# Side-chain swaps in a minibinder against a RICIN domain-containing protein

## The starting interface

The starting design is a helical minibinder of 90 residues, set against strands and loops of a RICIN domain-containing protein from Actinomycetes. All structures and binding changes described here are computed, and none is confirmed by measurement.

Target sequence: MTGAPGRGAPPSPTKTTGAADSGRQIVGHGSNRCITIPSGNATAGQQIQIADCRNASGQRWTFGGDGTVRSLGMCLDVAGGSTADGARVRLATCNGRSSQRFKLNTAHDLVSIPADRCVDVVEMNTANGAPLQIWQCSGTDNQKWSLG

Starting design: VVKEKLSPEEKKEFREKAEKVWEKDPKAKRDFEKRYRAAEEVGKGDQLENLYLQYLDLAESGGSPKEIGKVRRFLRKLYKEVEKEYEKLQ

The predicted pose of the binder on its target:
Amino acid sequence: MTGAPGRGAPPSPTKTTGAADSGRQIVGHGSNRCITIPSGNATAGQQIQIADCRNASGQRWTFGGDGTVRSLGMCLDVAGGSTADGARVRLATCNGRSSQRFKLNTAHDLVSIPADRCVDVVEMNTANGAPLQIWQCSGTDNQKWSLG
Amino acid sequence: VVKEKLSPEEKKEFREKAEKVWEKDPKAKRDFEKRYRAAEEVGKGDQLENLYLQYLDLAESGGSPKEIGKVRRFLRKLYKEVEKEYEKLQ
Repeated sequence: MTGAPGRGAPPSPTKTTGAADSGRQIVGHGSNRCITIPSGNATAGQQIQIADCRNASGQRWTFGGDGTVRSLGMCLDVAGGSTADGARVRLATCNGRSSQRFKLNTAHDLVSIPADRCVDVVEMNTANGAPLQIWQCSGTDNQKWSLG
Repeated sequence: VVKEKLSPEEKKEFREKAEKVWEKDPKAKRDFEKRYRAAEEVGKGDQLENLYLQYLDLAESGGSPKEIGKVRRFLRKLYKEVEKEYEKLQ
């Protein structure tokens, strides 16, 4: 019984570990919900949000060596290139600008590099559809992200 | 409810909670210290610390989005005031 881990378990997506195939869900610690392109609609300007993790194509993200975070051929972007608290995180055409450079650090902060601020769920709202912004890093769970 | 002034015991308790957060997240500590240093230079260090500590306490206790939003609005206002005053010193 205990010696049969994985048998009958849900299929692991391990075969598709290549960045080109699937990407990874980015799961918020405060909500247990995923960074999501609304409705999988990969149109520039879409407000990025959290939503129930369904492993949908608009929830699978690939971290590029150039600092980009990509899904469906598009990039996470800090709107208007702003570095201010409250600037929204949106979907944009990947364009090489610094507003699209992020890093996920070992403390689980997803940091906008030029702004030196954390990707943050607005007002710590845990509900489906809650929008993402950047904000001073505070170590709170609404700013903590893990690859799942 | 956001308090303008924390009792010495509240400040100690909230500070201990913040230090636990900062042990796990050095960036969060560094970001706070940056704000705090600027605030001290313009005489608003206590105000900033009291407000920030209450914010972290609300985050831990599961404050509602409305409560969190209110504290964030106060913080944003204070940060802007401090930034303007600090820039005049440069």

On helix 1 and the following loop, binder V21 and D25 rest against target G139. D25 also touches target A107 and forms a salt bridge with target K144, close to the like charge of target D109. On helix 2, binder K27 and K34 pair with target D116, A28 sits against target S138, D31 hydrogen-bonds to the backbone of target C137, and R35 pairs with target D85.

Binder Y55 and A59 on helix 3 join I68 on helix 4 around target M124. Helix 4 also places P65 against target N125, R72 and R76 against target W135, and Y79 against target Q136, while R72 pairs with target D120.

Each mutant is compared with the parent, the best design up to that point. Swaps always name binder residues.

## Helices 2 and 3 and the target loops

Mutant A28F/Y52F is predicted to bind far more loosely than the parent. Binder A28 originally sits against target S138, and Y52 only grazes target Q136, C137 and S138. The mutant has no reliable placement on the target. A phenyl ring may be too large for the space an alanine fills, although the loss of the Y52 hydroxyl is not tested separately.

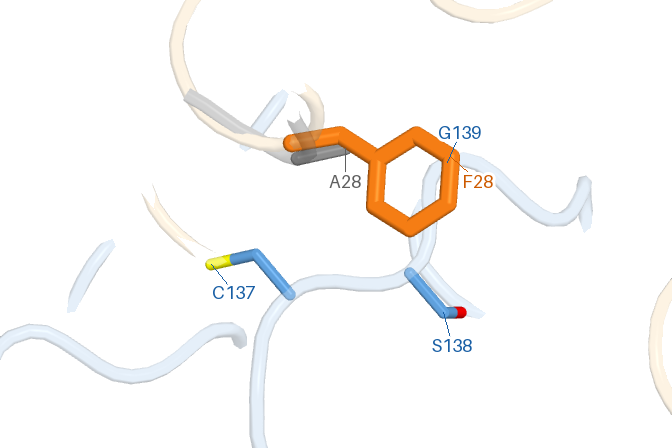
The A28F swap near target C137, S138 and G139, with the old side chain in gray, the new one in orange and target residues in blue. These views use one predicted model apiece and draw its polar contacts as dashes; only those that persist from model to model count as bonds in the text.

Grafting K27M/A59Q onto the parent greatly loosens its predicted grip. Binder K27 lies along target V111, D116 and C137 and engages both the charge and the backbone of D116, while A59 touches target M124 and T140. No dependable complex emerges after the swaps. Methionine cannot form the lysine's salt bridge and glutamine needs more room than alanine, so either could be responsible.

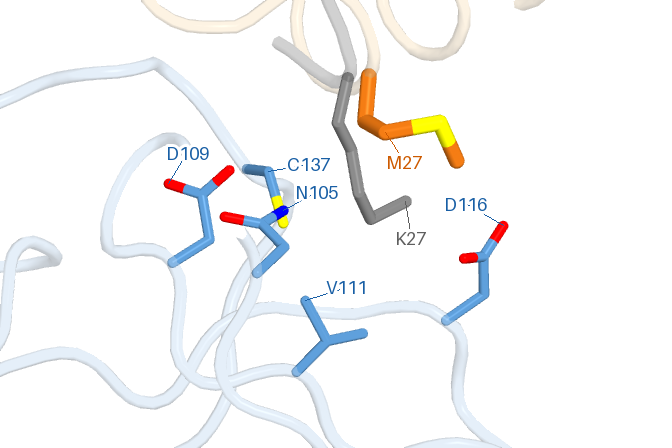
K27M laid onto the parent's pose, with target N105, D109, V111, D116 and C137.

When A59V/I68V is modelled, it appears to impair binding severely. Both original side chains touch target M124, with A59 also meeting target T140 and I68 meeting target E123. The mutant's position is unresolved. Both swaps stay hydrophobic, which suggests a problem of shape: added branching at binder position 59, shorter reach at 68, or both.

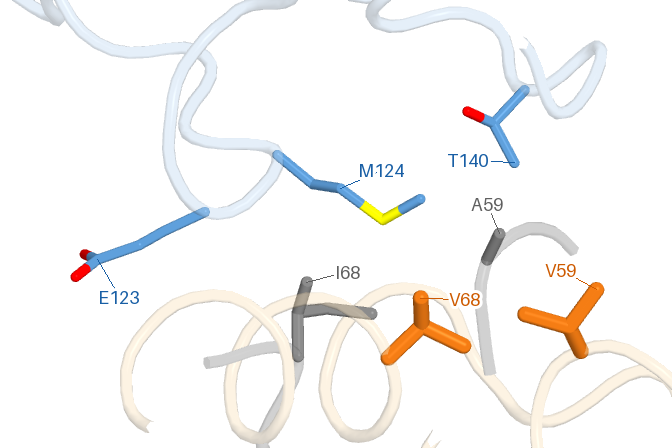
I68V and A59V beside target E123, M124 and T140.

## Around target G139, W135 and Q136

Against the target, V21I/R76K is predicted to perform better than the parent. Binder I21 keeps the valine's contact with target G139, while K76 trades the arginine's packing against target W135 for a hydrogen bond to the backbone of target D85. The gain may come from that bond or from fuller coverage of the glycine by isoleucine. Both swaps are carried forward.

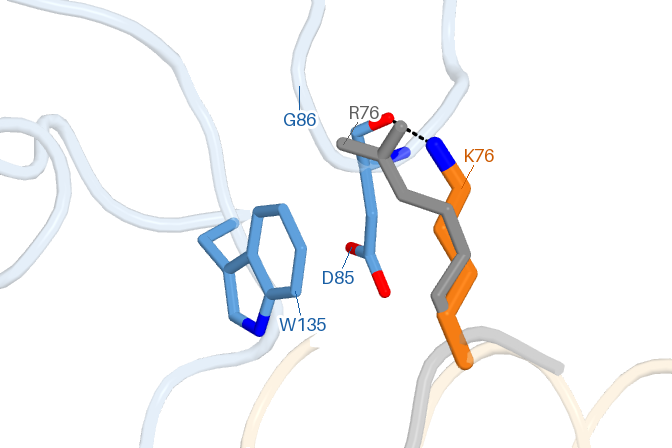
R76K with target D85, G86 and W135.

The complex bearing R35F/Y79F is expected to be looser than that of the new parent. There, binder R35 pairs with target D85, lies near the like charge of target R117 and hydrogen-bonds to target Q136, whereas F35 merely brushes Q136. F79 still leans on Q136 but lacks the tyrosine's hydrogen bond. Binder K27 and D31 also lose their bonds to the target backbone, so a general thinning of polar contacts is a plausible cause.

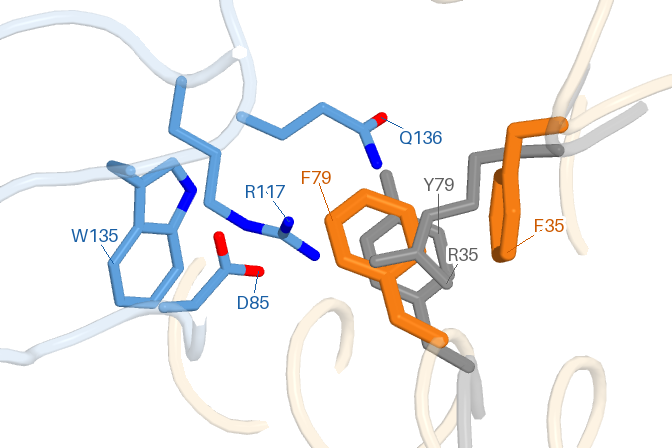
R35F and Y79F among target D85, R117, W135 and Q136.

## Helix 4 and the edges of the site

K24V/P65R reads as a large predicted loss for binding. In the parent, binder K24 hardly reaches target A107, and P65 rests against target N125. The mutant cannot be placed with confidence. Proline may help set the start of helix 4, and valine is a poorer helix former than lysine, so the cause could lie in the binder's own shape.

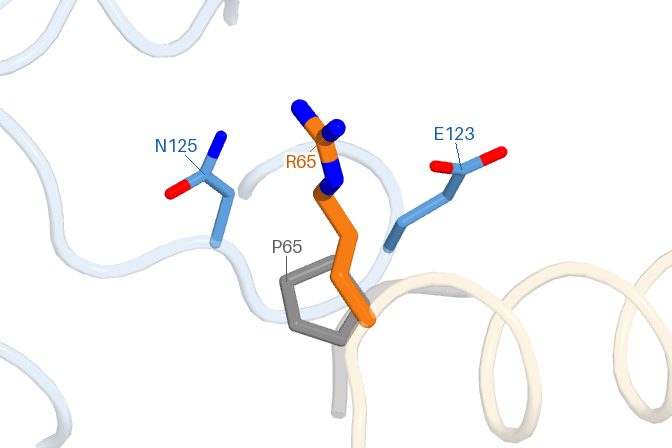
P65R laid onto the parent's pose, beside target E123 and N125.

Mutant G69Y/K76R is computed to bind much more loosely than the parent. Binder G69 originally makes marginal contact with target E123, and K76 bonds to the backbone of target D85. The mutant sits differently, with Y69 against target G30, S31 and N32 and R76 paired with target D141. Because the starting design accommodates R76 in the original pose, the bulky tyrosine is the likelier reason for the move.

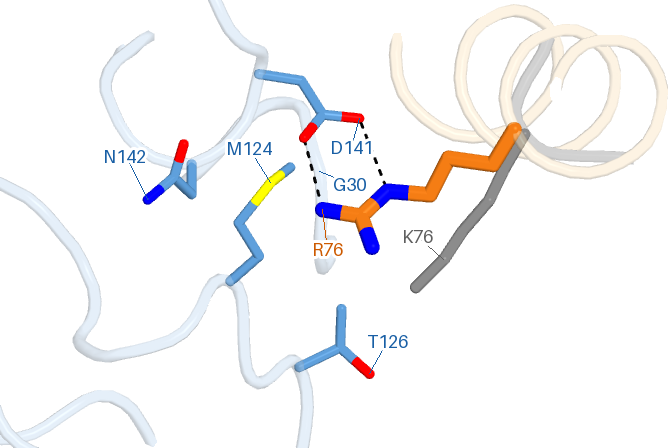
K76R with the old binder laid onto the new pose, showing target G30, M124, T126, D141 and N142.

Introducing P65R/Y79P into the parent sharply weakens its modelled hold. Binder R65 stays against target N125 and adds a hydrogen bond to it, while P79 gives up the tyrosine's bond and packing with target Q136. New contacts from binder Y52 to target S138 and from Y55 to target T140 do not compensate. Proline may also distort helix 4, although P65R could share the blame.

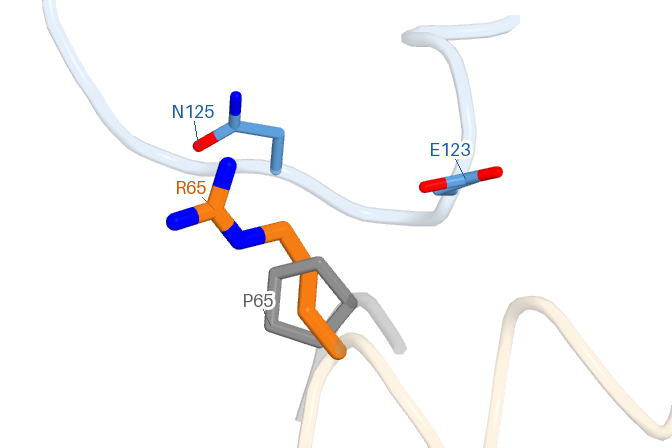
P65R next to target E123 and N125.

## Along target S138 to T140

Modelling L56D/A59F indicates heavily impaired binding. Binder L56 skims target S138 and T140 in the parent, and A59 fits against target M124 and T140. The mutant yields no trustworthy arrangement. As with glutamine and valine, crowding at position 59 is a reasonable inference, and partly burying an aspartate at 56 could add to the cost.

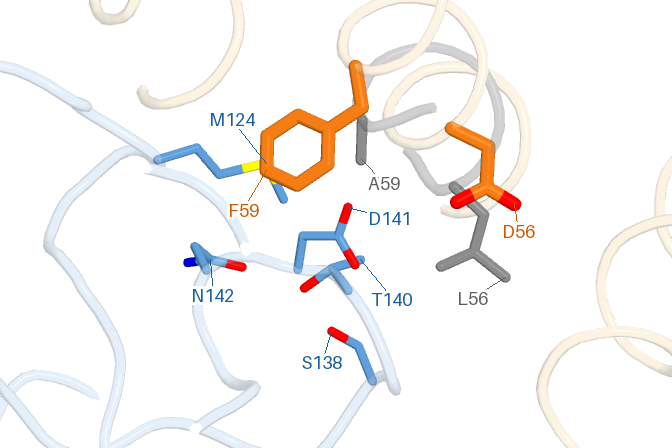
A59F and L56D laid onto the parent's pose, with target M124, S138, T140, D141 and N142.

The K24Y/A28F mutant performs far worse than the parent in the prediction. Aromatic rings replace a lysine at the fringe of target A107 and an alanine directly against target S138, and the binder no longer has a well-defined position. A28F gives this result with a different partner swap as well, which strengthens the suspicion that the loop leaves little room at binder position 28.

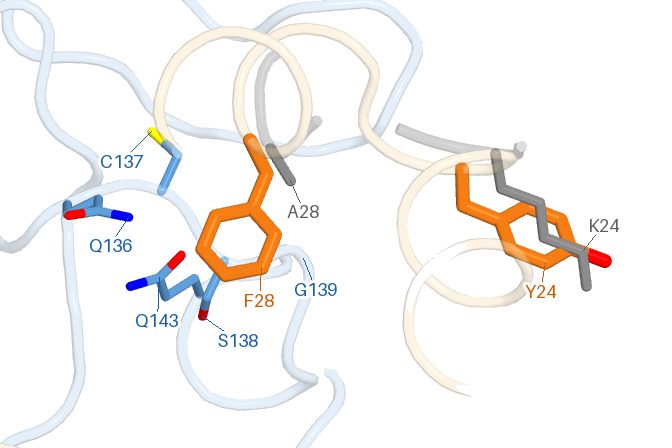
A28F and K24Y laid onto the parent's pose, with target Q136, C137, S138, G139 and Q143.

## The charged contacts and their neighbours

With D25S/D31N, the modelled complex is much looser than with the parent. Binder S25 replaces the salt bridge to target K144 with a hydrogen bond and no longer touches target A107 or G139. N31 retains the aspartate's contacts with target Q136 and C137. Elsewhere, binder K27 loses its packing and backbone bond with target D116, and Y79 its bond to target Q136. Removing like charges near target D109 and D116 apparently fails to repay these losses.

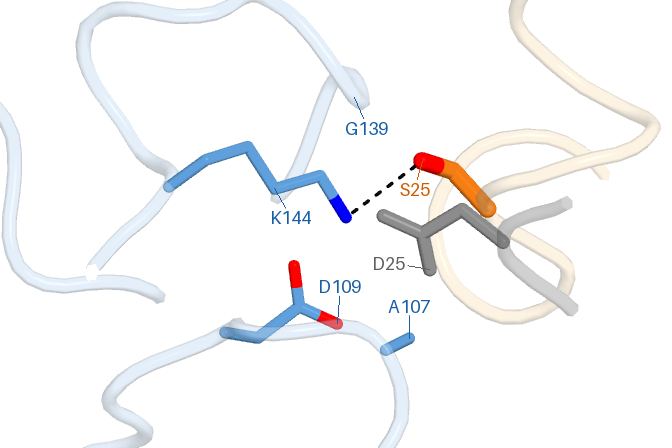
D25S with target A107, D109, G139 and K144.

D31L/R35Q amounts to a major loss in predicted binding. Binder L31 lies against target Q136 and C137, but its side chain cannot reproduce the aspartate's hydrogen bond to the C137 backbone. Q35 forfeits the salt bridge to target D85 and only grazes target Q136, and binder K27 loses its backbone bond to target D116. Hydrophobic contact seems a poor substitute on this polar patch.

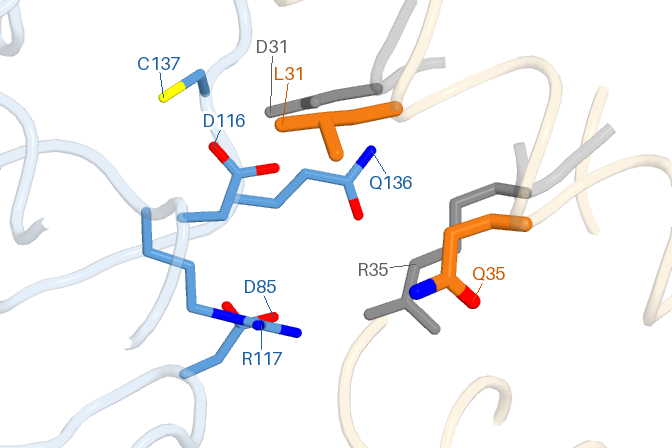
D31L and R35Q among target D85, D116, R117, Q136 and C137.

Mutant I21Q/L56H is expected to be a far looser binder than the parent. Q21 stays against target G139 and bonds to its backbone, H56 turns a faint contact into a bond to the backbone of target S138, and binder Y55 gains a bond and packing with target T140. However, binder P65 and I68 lose touch with target N125 and E123, respectively. These mixed changes do not readily explain so large a drop.

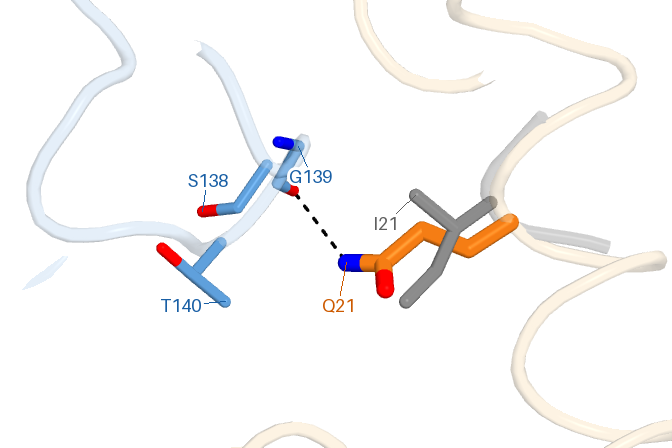
I21Q beside target S138, G139 and T140.

Placing K27N/R35N on the parent greatly slackens its computed grip. Binder N27 keeps only the contact with target C137, leaving target V111 and D116, and N35 bonds to target Q136 without pairing with target D85. Binder R30 takes up a salt bridge to D116, but A59 loses target T140 and Y79 loses its bond to Q136. Short, neutral asparagine probably cannot supply the combined reach and charge of K27.

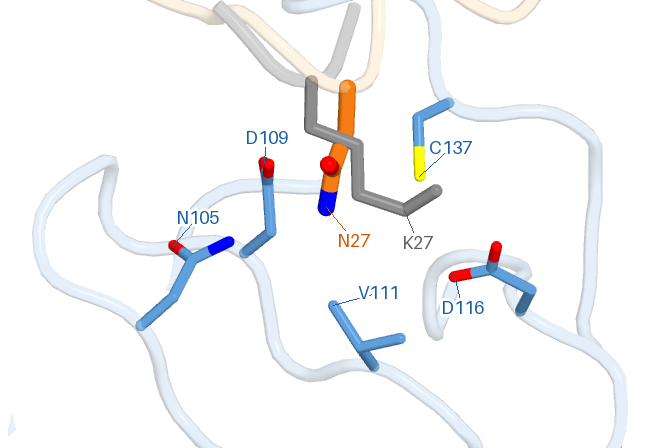
K27N with target N105, D109, V111, D116 and C137.

In the model, A28F/R72Y appears to damage binding severely. The parent has A28 against target S138, and its R72 lies on target W135 while pairing with target D120. No credible pose is found for the mutant. Tyrosine cannot form that salt bridge, but A28F is already suspect, so the result says little about position 72 alone.

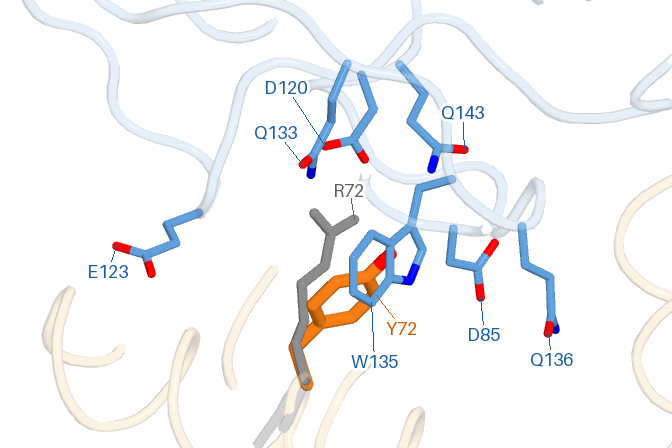
R72Y laid onto the parent's pose, with target D85, D120, E123, Q133, W135, Q136 and Q143.

Against the target, R35G/P65N is predicted to fare far worse than the parent. Binder R35 originally engages target D85 and Q136, and P65 meets target N125. The mutant's placement is too uncertain to assign contacts. Glycine could destabilize helix 2, and the result also fits a preference for proline at 65.

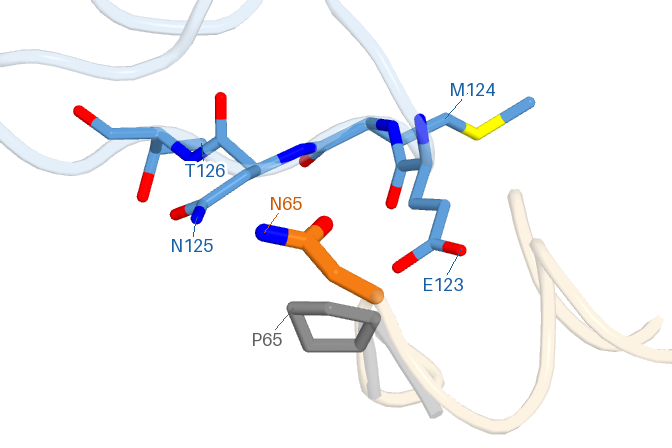
P65N laid onto the parent's pose, with target E123, M124, N125 and T126.

## Helix faces over target S138, M124 and Q136

The complex formed with K24E/A28G is predicted to be looser than the parent's. Binder E24 remains peripheral, just reaching target A107 and K144, and G28 exchanges the alanine's packing against target S138 for faint contact along C137 to G139. Binder D25 shifts its packing from target A107 to K144, and K27 and D31 lose their bonds to the target backbone. The alanine methyl may help seat helix 2.

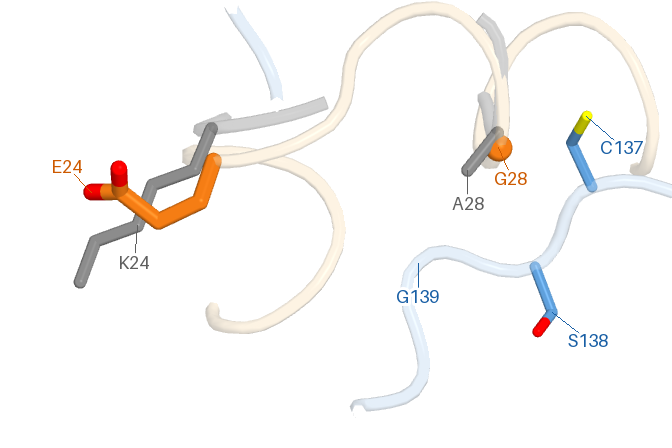
A28G and K24E with target C137, S138 and G139.

A59G/L75Q reads as a predicted gain for binding. Binder G59 only brushes target M124, where alanine met both M124 and T140, and Q75 lightly touches target W135, where leucine had no steady contact. Binder D31 trades packing against target Q136 for a backbone hydrogen bond, while K27 and R35 lose hydrogen bonds to target D116 and Q136, respectively. The contacts do not clearly account for the gain, though relief of crowding at 59 would fit the results with larger residues there. Both swaps are carried forward.

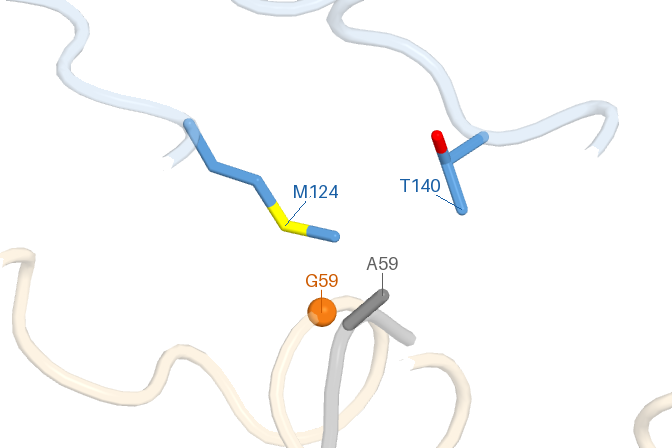
A59G beside target M124 and T140.

Mutant R35A/Y79S is predicted to bind about as well as this new parent. Binder A35 loses the salt bridge to target D85 but also removes a positive charge near target R117. S79 gives up the tyrosine's hold on target Q136 and just reaches D85, while binder K76 regains a bond to the D85 backbone. These effects may roughly cancel, and the parent is retained.

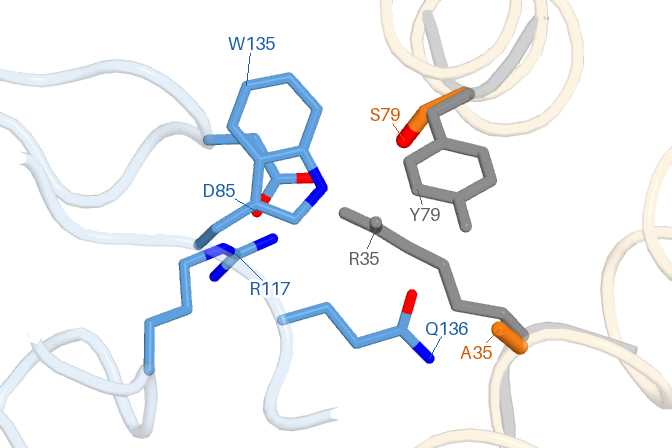
R35A and Y79S among target D85, R117, W135 and Q136.

## The whole interface

The best design is V21I/A59G/L75Q/R76K. It is predicted to bind better than the starting design, and its interface is modelled with confidence. In this complex, binder K76 rests against target W135, so its bond to target D85 is not a constant feature.

Final design: VVKEKLSPEEKKEFREKAEKIWEKDPKAKRDFEKRYRAAEEVGKGDQLENLYLQYLDLGESGGSPKEIGKVRRFQKKLYKEVEKEYEKLQ

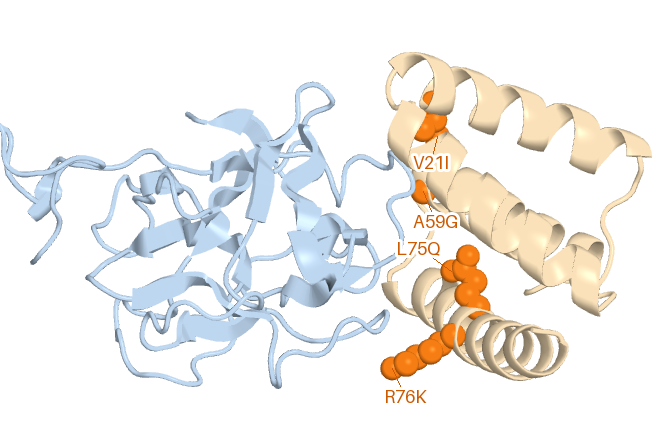
The whole final complex, with the target in pale blue, the binder in pale orange and the side chains that differ from the start as orange spheres.

Because every mutant carries a pair of swaps, preferences at single positions are inferences. The predictions favor small binder side chains facing target S138 to T140: alanine at 28, and glycine or alanine at 59, with glycine preferred when paired with Q75. They also favor a branched hydrophobic residue at 21 over target G139, with isoleucine preferred alongside K76. Binder Y55 and I68 cover target M124 in the best design, and P65 meets target N125.

Around this packing, the favored designs keep an acid at binder position 25 for target K144, a long cation at 27 for target D116, a hydrogen-bonding residue at 31 near target Q136 and C137, and arginine at 72 for target D120 and W135. Binder R35 and Y79 appear more negotiable, since alanine and serine together are tolerated in the final design, although other replacements fare poorly in an earlier parent.

The predictions argue against bulk at binder positions 28, 59 and 69, against neutralizing D25 or K27, and against removing P65 or placing proline within helix 4. Added hydrogen bonds alone do not ensure better predicted binding to this target, which appears to depend on close fit together with well-placed charges.